Fitting an antibody Fv to a HicA family toxin

This site on a type II toxin-antitoxin HicA family toxin from Spirochaetales asked a binder to handle mixed chemistry. Its strands offered greasy Val44 and Met53 beside polar His42 and Ser55, its loops held glycines and lysines, and a helix presented Tyr66, Gln69 and Ile73.

Target sequence: MPSKLTKLIQKMQSQPNNISFDELCYVLEHIGCVKHATGGSHFVFKIPNASLMLSVPKHKPVKATYIRQAFKIFSLEEKLDEED

Starting Fv: VH: EVKLHQSGAELVNPGASVKISCKAPGYTFTDDEMEWVKQRPGHGLEWIGEINTENGETNYNEKFKDKATFTADTSSNTAYMQLSSLTSDDSAVYYCAKDDFAYWGQGTTVTVSS VL: DIELTQSPSSMYASLGERVTITCKASQDLLNILNWFQQKPGKSPKTLIYHALWLKDGVPSRFSGSGSGQDYSLIISSLEFEDMGIYYCLQLYGDHKTFGGGTKLELK

Predicted structure:
Amino acid sequence: MPSKLTKLIQKMQSQPNNISFDELCYVLEHIGCVKHATGGSHFVFKIPNASLMLSVPKHKPVKATYIRQAFKIFSLEEKLDEED
Amino acid sequence: EVKLHQSGAELVNPGASVKISCKAPGYTFTDDEMEWVKQRPGHGLEWIGEINTENGETNYNEKFKDKATFTADTSSNTAYMQLSSLTSDDSAVYYCAKDDFAYWGQGTTVTVSS
Amino acid sequence: DIELTQSPSSMYASLGERVTITCKASQDLLNILNWFQQKPGKSPKTLIYHALWLKDGVPSRFSGSGSGQDYSLIISSLEFEDMGIYYCLQLYGDHKTFGGGTKLELK
């Protein structure tokens, strides 16, 4: 059975307009990101000691553009290929 | 495509108040803050502040906290900025913006006469 | 408040030239910085959001780069319609701040 991480990455790929902020946090934190709350209107997900990061507005809902950016920045399709 | 429509130009006397409106599509009105920006000739863009259109919470630039007052009306999908105690320094174009400034209103020119 | 310093404040450039406009912040913005274009008599138009991401409908000759405190807007091959004033904006802080602007004129 696919892991919870793999199932959520599959959901992000197939339903990018239907991803909650908590679902996004789970995926990014489990691939190694640390969530940084700014003093303003954004969260930043950053892999320590690397240049890979994603900025996400605190606004609701999470827009599909940020889900697509996450896939590109963090190579999430490679995680799906590892499970196949 | 988010279209923001602002109220028309205002010619006002010193000491008066003016209320500028900014209407957004209903499907996005409460998704994010409404931002307000001032532009005087030769002074660039100045952030005035923002209002959370869902719960009414405001965040003002300290420079404008005694000048501007924001409100929002979810039933009409319209945000408002009131400018009080107008002086010639308040003559400017005022913009609203949404989605982290991805979409801007057309601007409202306020002219304070003598 | 976070200060943004744009350079240059104005410049002349020729058609087809590569143009670079810079924005230096007083602290790390973690890429939470946008770029705008404003033509005379018009509203600002968003070009780049979060330092790197081209807004839909913006020509591909525009790009953003940088990280930390140092950010750039690049026009790979200048076109006539690119004349105007360019601004950076930081959204990292509780209070947003704009850069002073860069006026781009045709040589």

All structures and binding outcomes here were computational estimates, and none was measured. Numbering is sequential along each chain. Binder residues are labelled heavy-chain or light-chain, and the others belong to the target. The starting Fv served as the first working design.

Heavy-chain Asp100Phe with light-chain Asn31His came out far behind in the prediction. Heavy-chain Asp100 had hydrogen-bonded to target His42, and light-chain Asn31 had rested against Met53. Phenylalanine cannot make that side-chain bond, a plausible cost, but the variant could not be placed reliably.

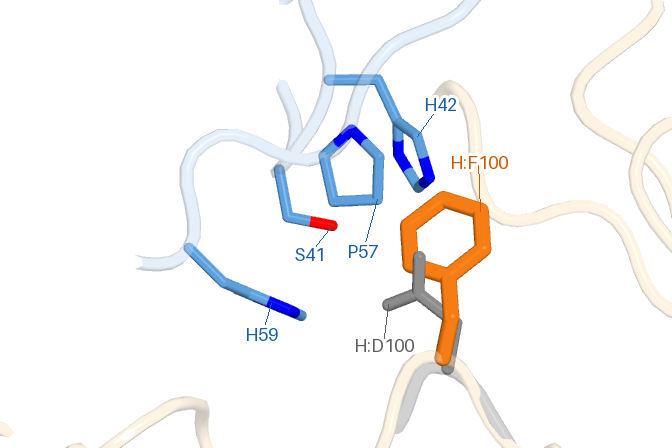
Heavy-chain Asp100Phe is overlaid on the earlier pose near target His42, with the old side chain gray, the new one orange and target residues blue. In every panel, a dashed line is a polar contact in that particular model; the text follows the consensus of the predictions, so the two can differ.

Light-chain Trp53Ser/Leu91His fell behind. The tryptophan had covered target Gln69, Lys72 and Ile73 and hydrogen-bonded to Gln69, while the leucine lay against His42. The new pose was uncertain, though serine presumably offered too little surface to cover the helix.

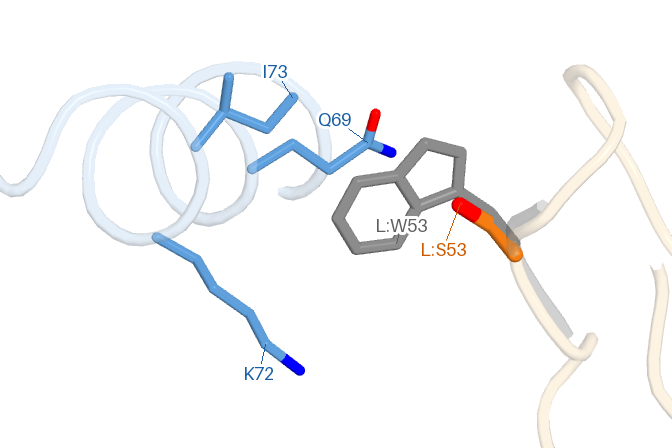
Light-chain Trp53Ser is overlaid on the earlier pose beside target Gln69, Lys72 and Ile73.

Pairing heavy-chain Asp31Glu with light-chain Leu30Pro put the design far behind, with no dependable pose. The aspartate had touched target Pro61. The leucine had met Val44 and Met53 and bonded through its backbone to Ser55, an arrangement that proline's short, rigid ring may have disturbed.

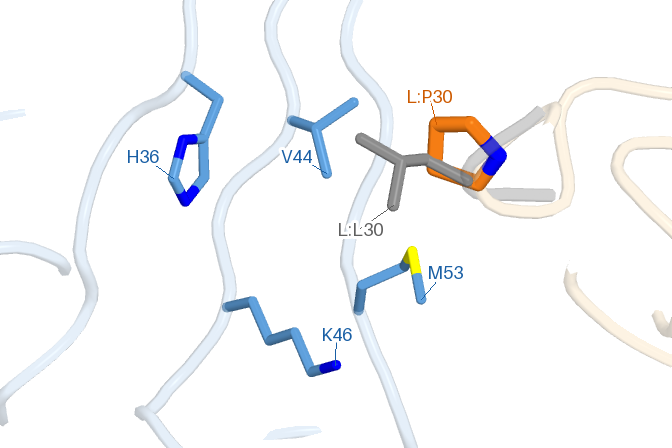
Light-chain Leu30Pro is shown with target His36, Val44, Lys46 and Met53.

For light-chain Leu30Gly/His50Leu, the prediction was far behind the working design. Glycine removed the side chain facing target Val44 and Met53. Leucine could not reproduce the hydrogen bond to His42 from a histidine that had also lain against Ser55 and Tyr66. Either loss could have mattered, and the pose was unresolved.

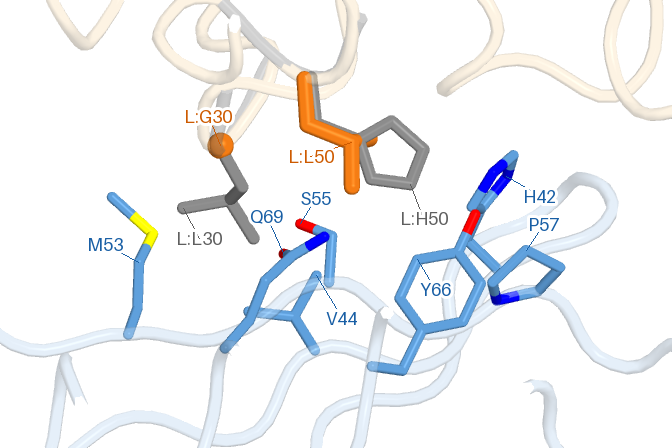
Light-chain Leu30Gly/His50Leu is overlaid on the earlier pose near target His42, Val44, Met53, Ser55 and Tyr66.

Light-chain Leu30Ile/Leu91Tyr/Tyr92Phe landed far behind. The old residues had contacted, respectively, target Val44 and Met53, His42, and the Thr38 to Gly40 loop. Phenylalanine could in principle keep the tyrosine's backbone bonds to that loop, so altered branching or added bulk at the other positions may have contributed. No trustworthy pose emerged to settle it.

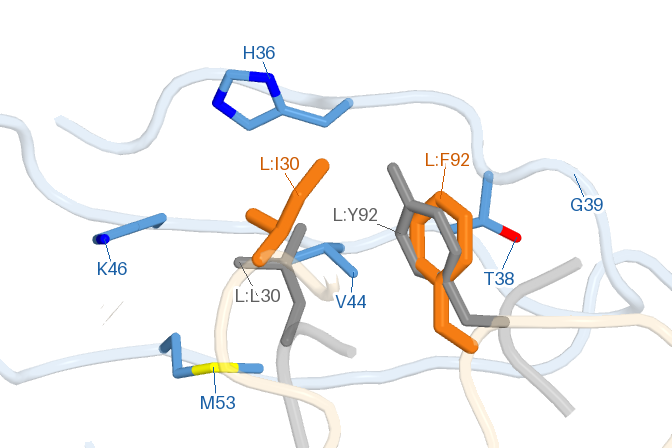
Light-chain Leu30Ile and Tyr92Phe are shown with target His36, Thr38, Val44 and Met53.

With light-chain Trp53Gly/Leu91Met/Gly93Tyr, the design came out far behind and its placement was uncertain. The swaps stripped the indole from the target helix, changed the side chain against His42, and put a large ring where glycine had only grazed Gly39 and Gly40. Lost helix coverage was again a possible cause.

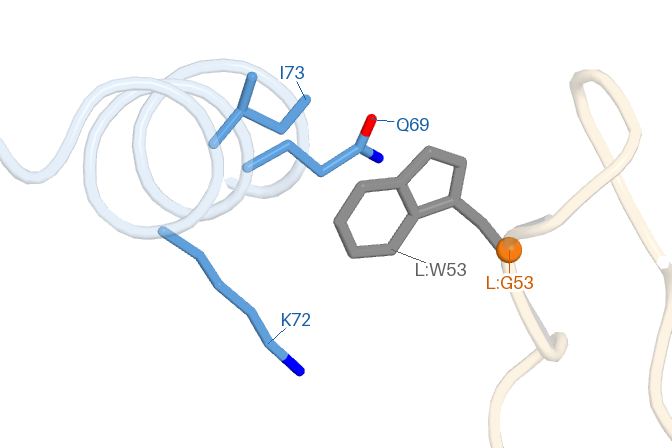
Light-chain Trp53Gly is overlaid on the earlier pose beside target Gln69, Lys72 and Ile73.

Light-chain Ile32Leu/Asp94Tyr came out ahead and became the working design. The isoleucine had contacted target His42, Val44 and Ser55; in a shifted pose, leucine lay against the hydrophobic pair Val44 and Met53. The tyrosine, like the aspartate, only skimmed Gly39 and Gly40. Heavy-chain Asp31 gained contacts with Thr65 and Tyr66, and heavy-chain Asp32 bonded to His42, while heavy-chain Asp99 lost its salt bridge to Lys63. The gain may have reflected this overall reseating.

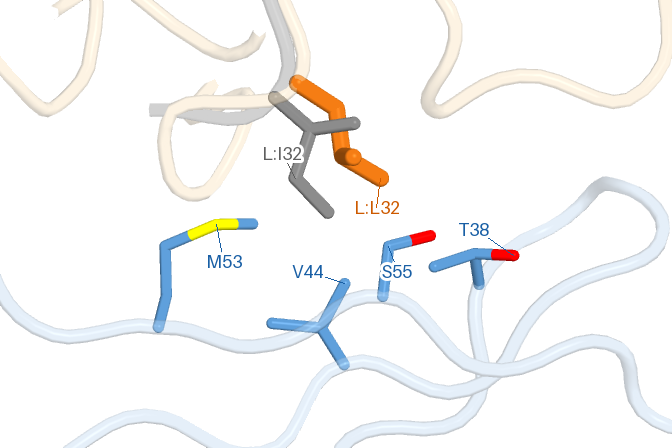
Light-chain Ile32Leu is shown with target Thr38, Val44, Met53 and Ser55, the old binder laid onto the new pose.

Heavy-chain Asn55Asp with light-chain Leu52Gly trailed the new working design. The asparagine had brushed target His59 and the leucine had touched Ser51, whereas neither replacement kept a consistent contact. Losing that peripheral packing, or loosening the light-chain loop with glycine, may have been responsible.

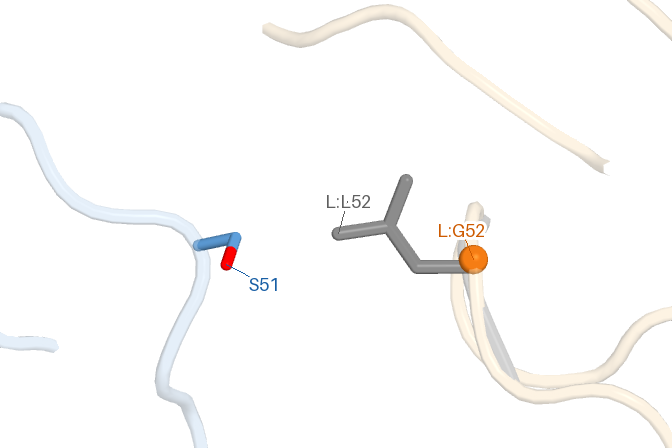
Light-chain Leu52Gly is shown with target Ser51.

The prediction placed heavy-chain Asn52Ser/Glu54Phe behind. Serine kept little of the asparagine's contact with target His59. Phenylalanine spread across His59, Lys60, Pro61 and Lys63 but gave up the glutamate's salt bridge to Lys63, and heavy-chain Asp100 lost a hydrogen bond to Ser55. Broader packing apparently did not repay the polar losses.

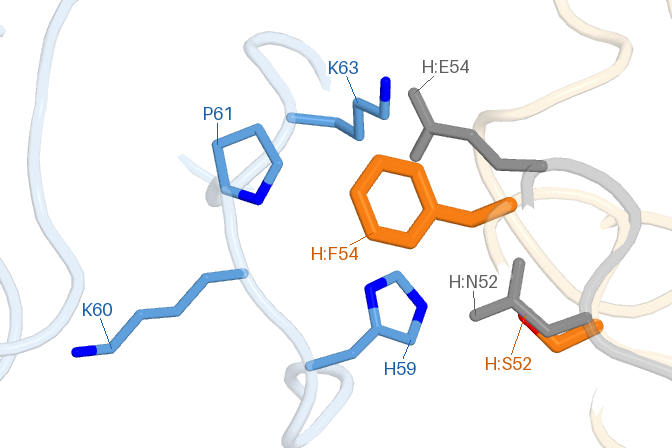
Heavy-chain Asn52Ser/Glu54Phe is shown with target His59, Lys60, Pro61 and Lys63.

Heavy-chain Asp31Gln/Asp32Asn with light-chain Tyr94Ser also came out behind. The glutamine moved from target Thr65 and Tyr66 to Lys63, and the asparagine lost the aspartate's hydrogen bonds to His42 and Tyr66. The serine gained a backbone bond to Gly39, but heavy-chain Glu50 and Asp100 lost bonds to Ser41 and Ser55. Neutral amides seemed poor substitutes for the acids in this network.

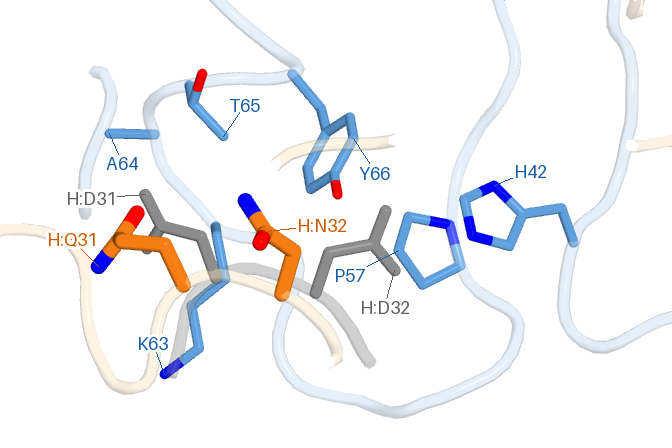
Heavy-chain Asp31Gln/Asp32Asn is shown with target His42, Lys63, Thr65 and Tyr66.

Combining heavy-chain Thr30Ile with light-chain Leu30Ile/Gly93Arg left the design far behind, without a reliable pose. The leucine had been lying against target His36, Val44 and Lys46, while the threonine and glycine were marginal to the interface. Isoleucine's branching close to the backbone may have fitted badly in the light chain, or arginine may have been unwelcome on a lysine-rich target.

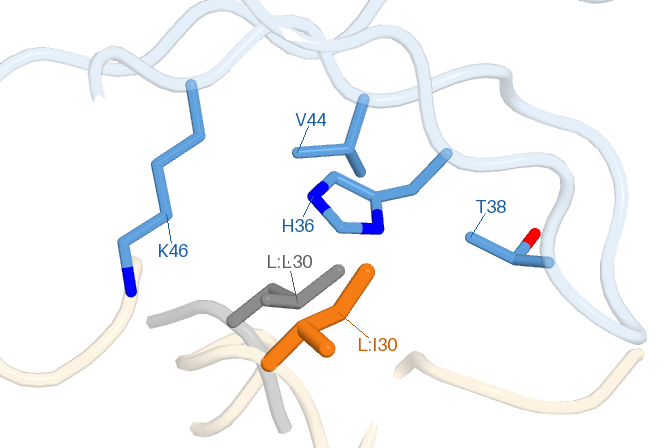
Light-chain Leu30Ile is shown with target His36, Thr38, Val44 and Lys46.

Heavy-chain Glu33Pro with light-chain Leu30Met/Gly93Asn moved ahead in the prediction and was carried forward. Proline settled against target His59, where glutamate had only grazed Ser41 and His42. Methionine kept His36 and Val44 and reached Met53 in place of Lys46, perhaps helped by its flexible chain. The asparagine remained marginal. As the pose shifted, heavy-chain Asp32 traded its His42 bond for a salt bridge to Lys63, heavy-chain Asp99 and Asp100 met Lys63 and His42 respectively, and heavy-chain Asp31 left Thr65 and Tyr66. No single swap could take the credit.

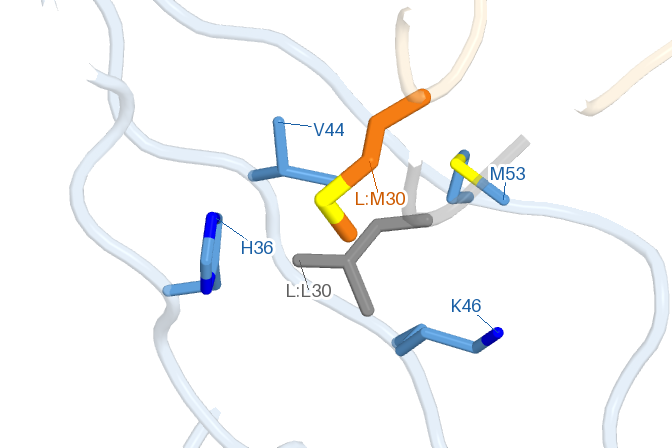
Light-chain Leu30Met is shown with target His36, Val44, Lys46 and Met53.

Heavy-chain Asp32Tyr with light-chain Leu32Ile/Tyr94Asp dropped behind. The new tyrosine touched target His59 and Lys63 but could not keep the salt bridge. Isoleucine retained His42 and Ser55 but lost Thr38, and the new aspartate gave up a backbone bond to Gly39 and packing against Gly40 and Ser41. Contacts gained elsewhere, including light-chain His50's bond to His42, evidently did not compensate.

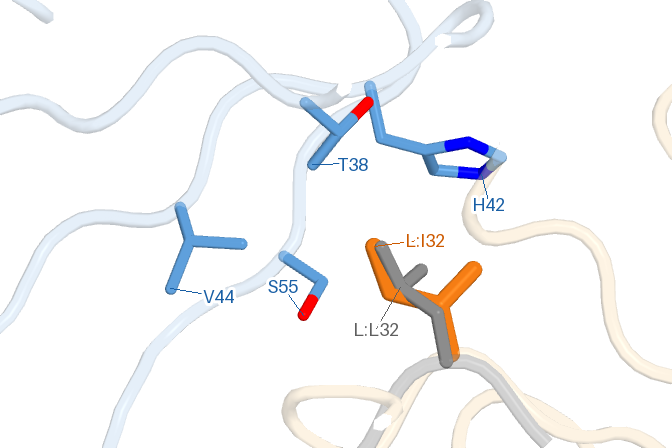
Light-chain Leu32Ile is shown with target Thr38, His42, Val44 and Ser55.

Light-chain Leu52Ile/His95Pro came out ahead and became the working design. Neither position touched the target consistently before or after, so direct contacts did not explain the result. Proline may have steadied its loop: nearby light-chain Asn93 bonded to the backbone of target Gly39 as light-chain Tyr92 released it, and light-chain Leu91 met His42. Heavy-chain Asn52 also gained a hydrogen bond to His59.

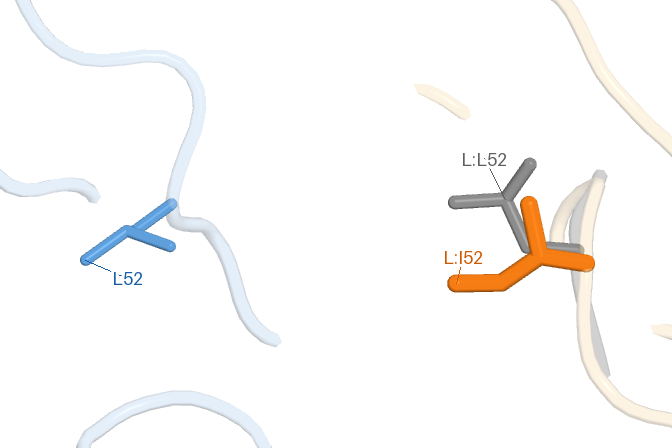
Light-chain Leu52Ile is shown with the target's own Leu52.

Heavy-chain Asp99Thr with light-chain Tyr92Gln ended up far behind. Threonine still touched target Lys63 but had no charge to pair with it. Glutamine kept backbone bonds to the glycine loop, yet lost the tyrosine's hydrogen bond to His36 and its packing against His36 and Thr38. Backbone bonding alone seemed insufficient, even with heavy-chain Asp31 now pairing with Lys63.

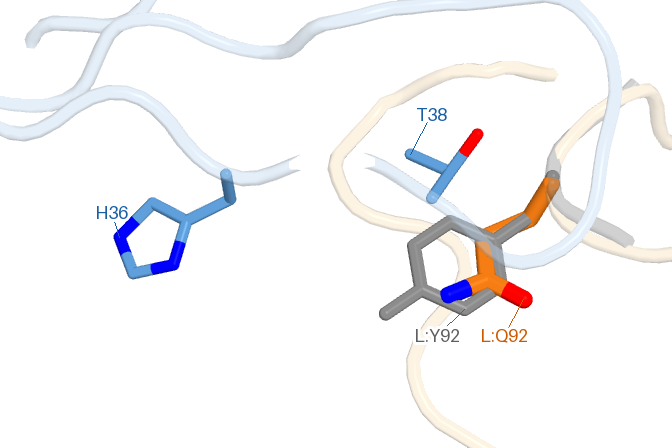
Light-chain Tyr92Gln is shown with target His36 and Thr38.

The prediction put heavy-chain Asp99Gln with light-chain Tyr49Asp far behind. Glutamine scarcely reached target Lys63, and heavy-chain Asp32 lost its salt bridge there too, although heavy-chain Asp31 formed one. The new aspartate lost the framework tyrosine's hydrogen bonds to Thr65 and Gln69, probably because it was too short.

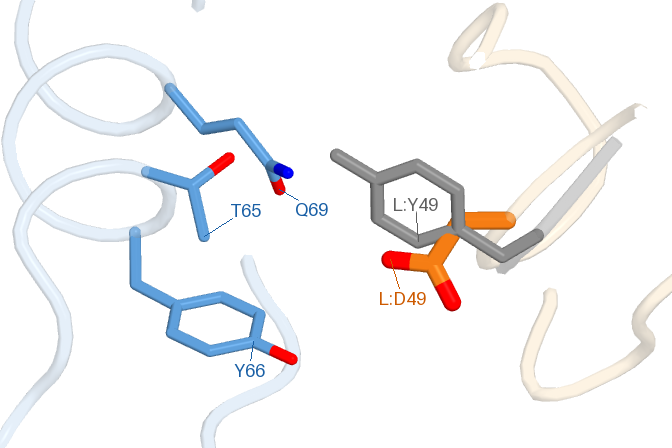
Light-chain Tyr49Asp is shown with target Thr65, Tyr66 and Gln69.

The best design overall carried heavy-chain Glu33Pro and light-chain Leu30Met/Ile32Leu/Leu52Ile/Gly93Asn/Asp94Tyr/His95Pro. It came out far ahead of the starting Fv in the prediction, with a confidently modelled interface.

Final Fv: VH: EVKLHQSGAELVNPGASVKISCKAPGYTFTDDPMEWVKQRPGHGLEWIGEINTENGETNYNEKFKDKATFTADTSSNTAYMQLSSLTSDDSAVYYCAKDDFAYWGQGTTVTVSS VL: DIELTQSPSSMYASLGERVTITCKASQDLMNLLNWFQQKPGKSPKTLIYHAIWLKDGVPSRFSGSGSGQDYSLIISSLEFEDMGIYYCLQLYNYPKTFGGGTKLELK

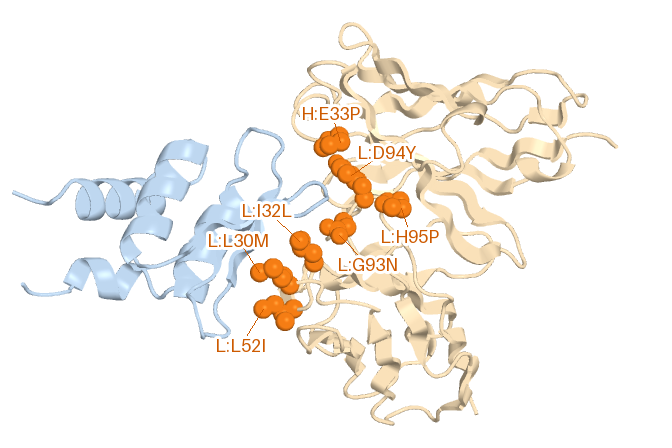
The whole final complex is shown with the target pale blue, the binder pale orange and side chains changed from the start as orange spheres.

Because swaps always came in groups, these preferences remained inferences. On the heavy chain, the predictions favored aspartates at 32 and 99 for target Lys63, aspartate at 100 for His42, and Pro33 and Asn52 against His59. On the light chain, they favored methionine at 30 over target His36 and Val44, and leucines at 32 and 91 against His42. Light-chain Tyr49, His50 and Trp53 supplied rings and hydrogen-bonding groups along the target helix. Light-chain Tyr92, Asn93 and Tyr94 held the His36 to Ser41 stretch through packing and hydrogen bonds, many to its backbone, with light-chain Pro95 possibly supporting them.

The predictions argued against neutralizing the acids paired with target Lys63 or His42, shrinking light-chain Tyr49, Trp53, Tyr92 or Tyr94, and putting proline, glycine or isoleucine at light-chain 30. They favored a binder that covered the strands and helix with hydrophobic and aromatic side chains while keeping carboxylates within reach of Lys63 and His42.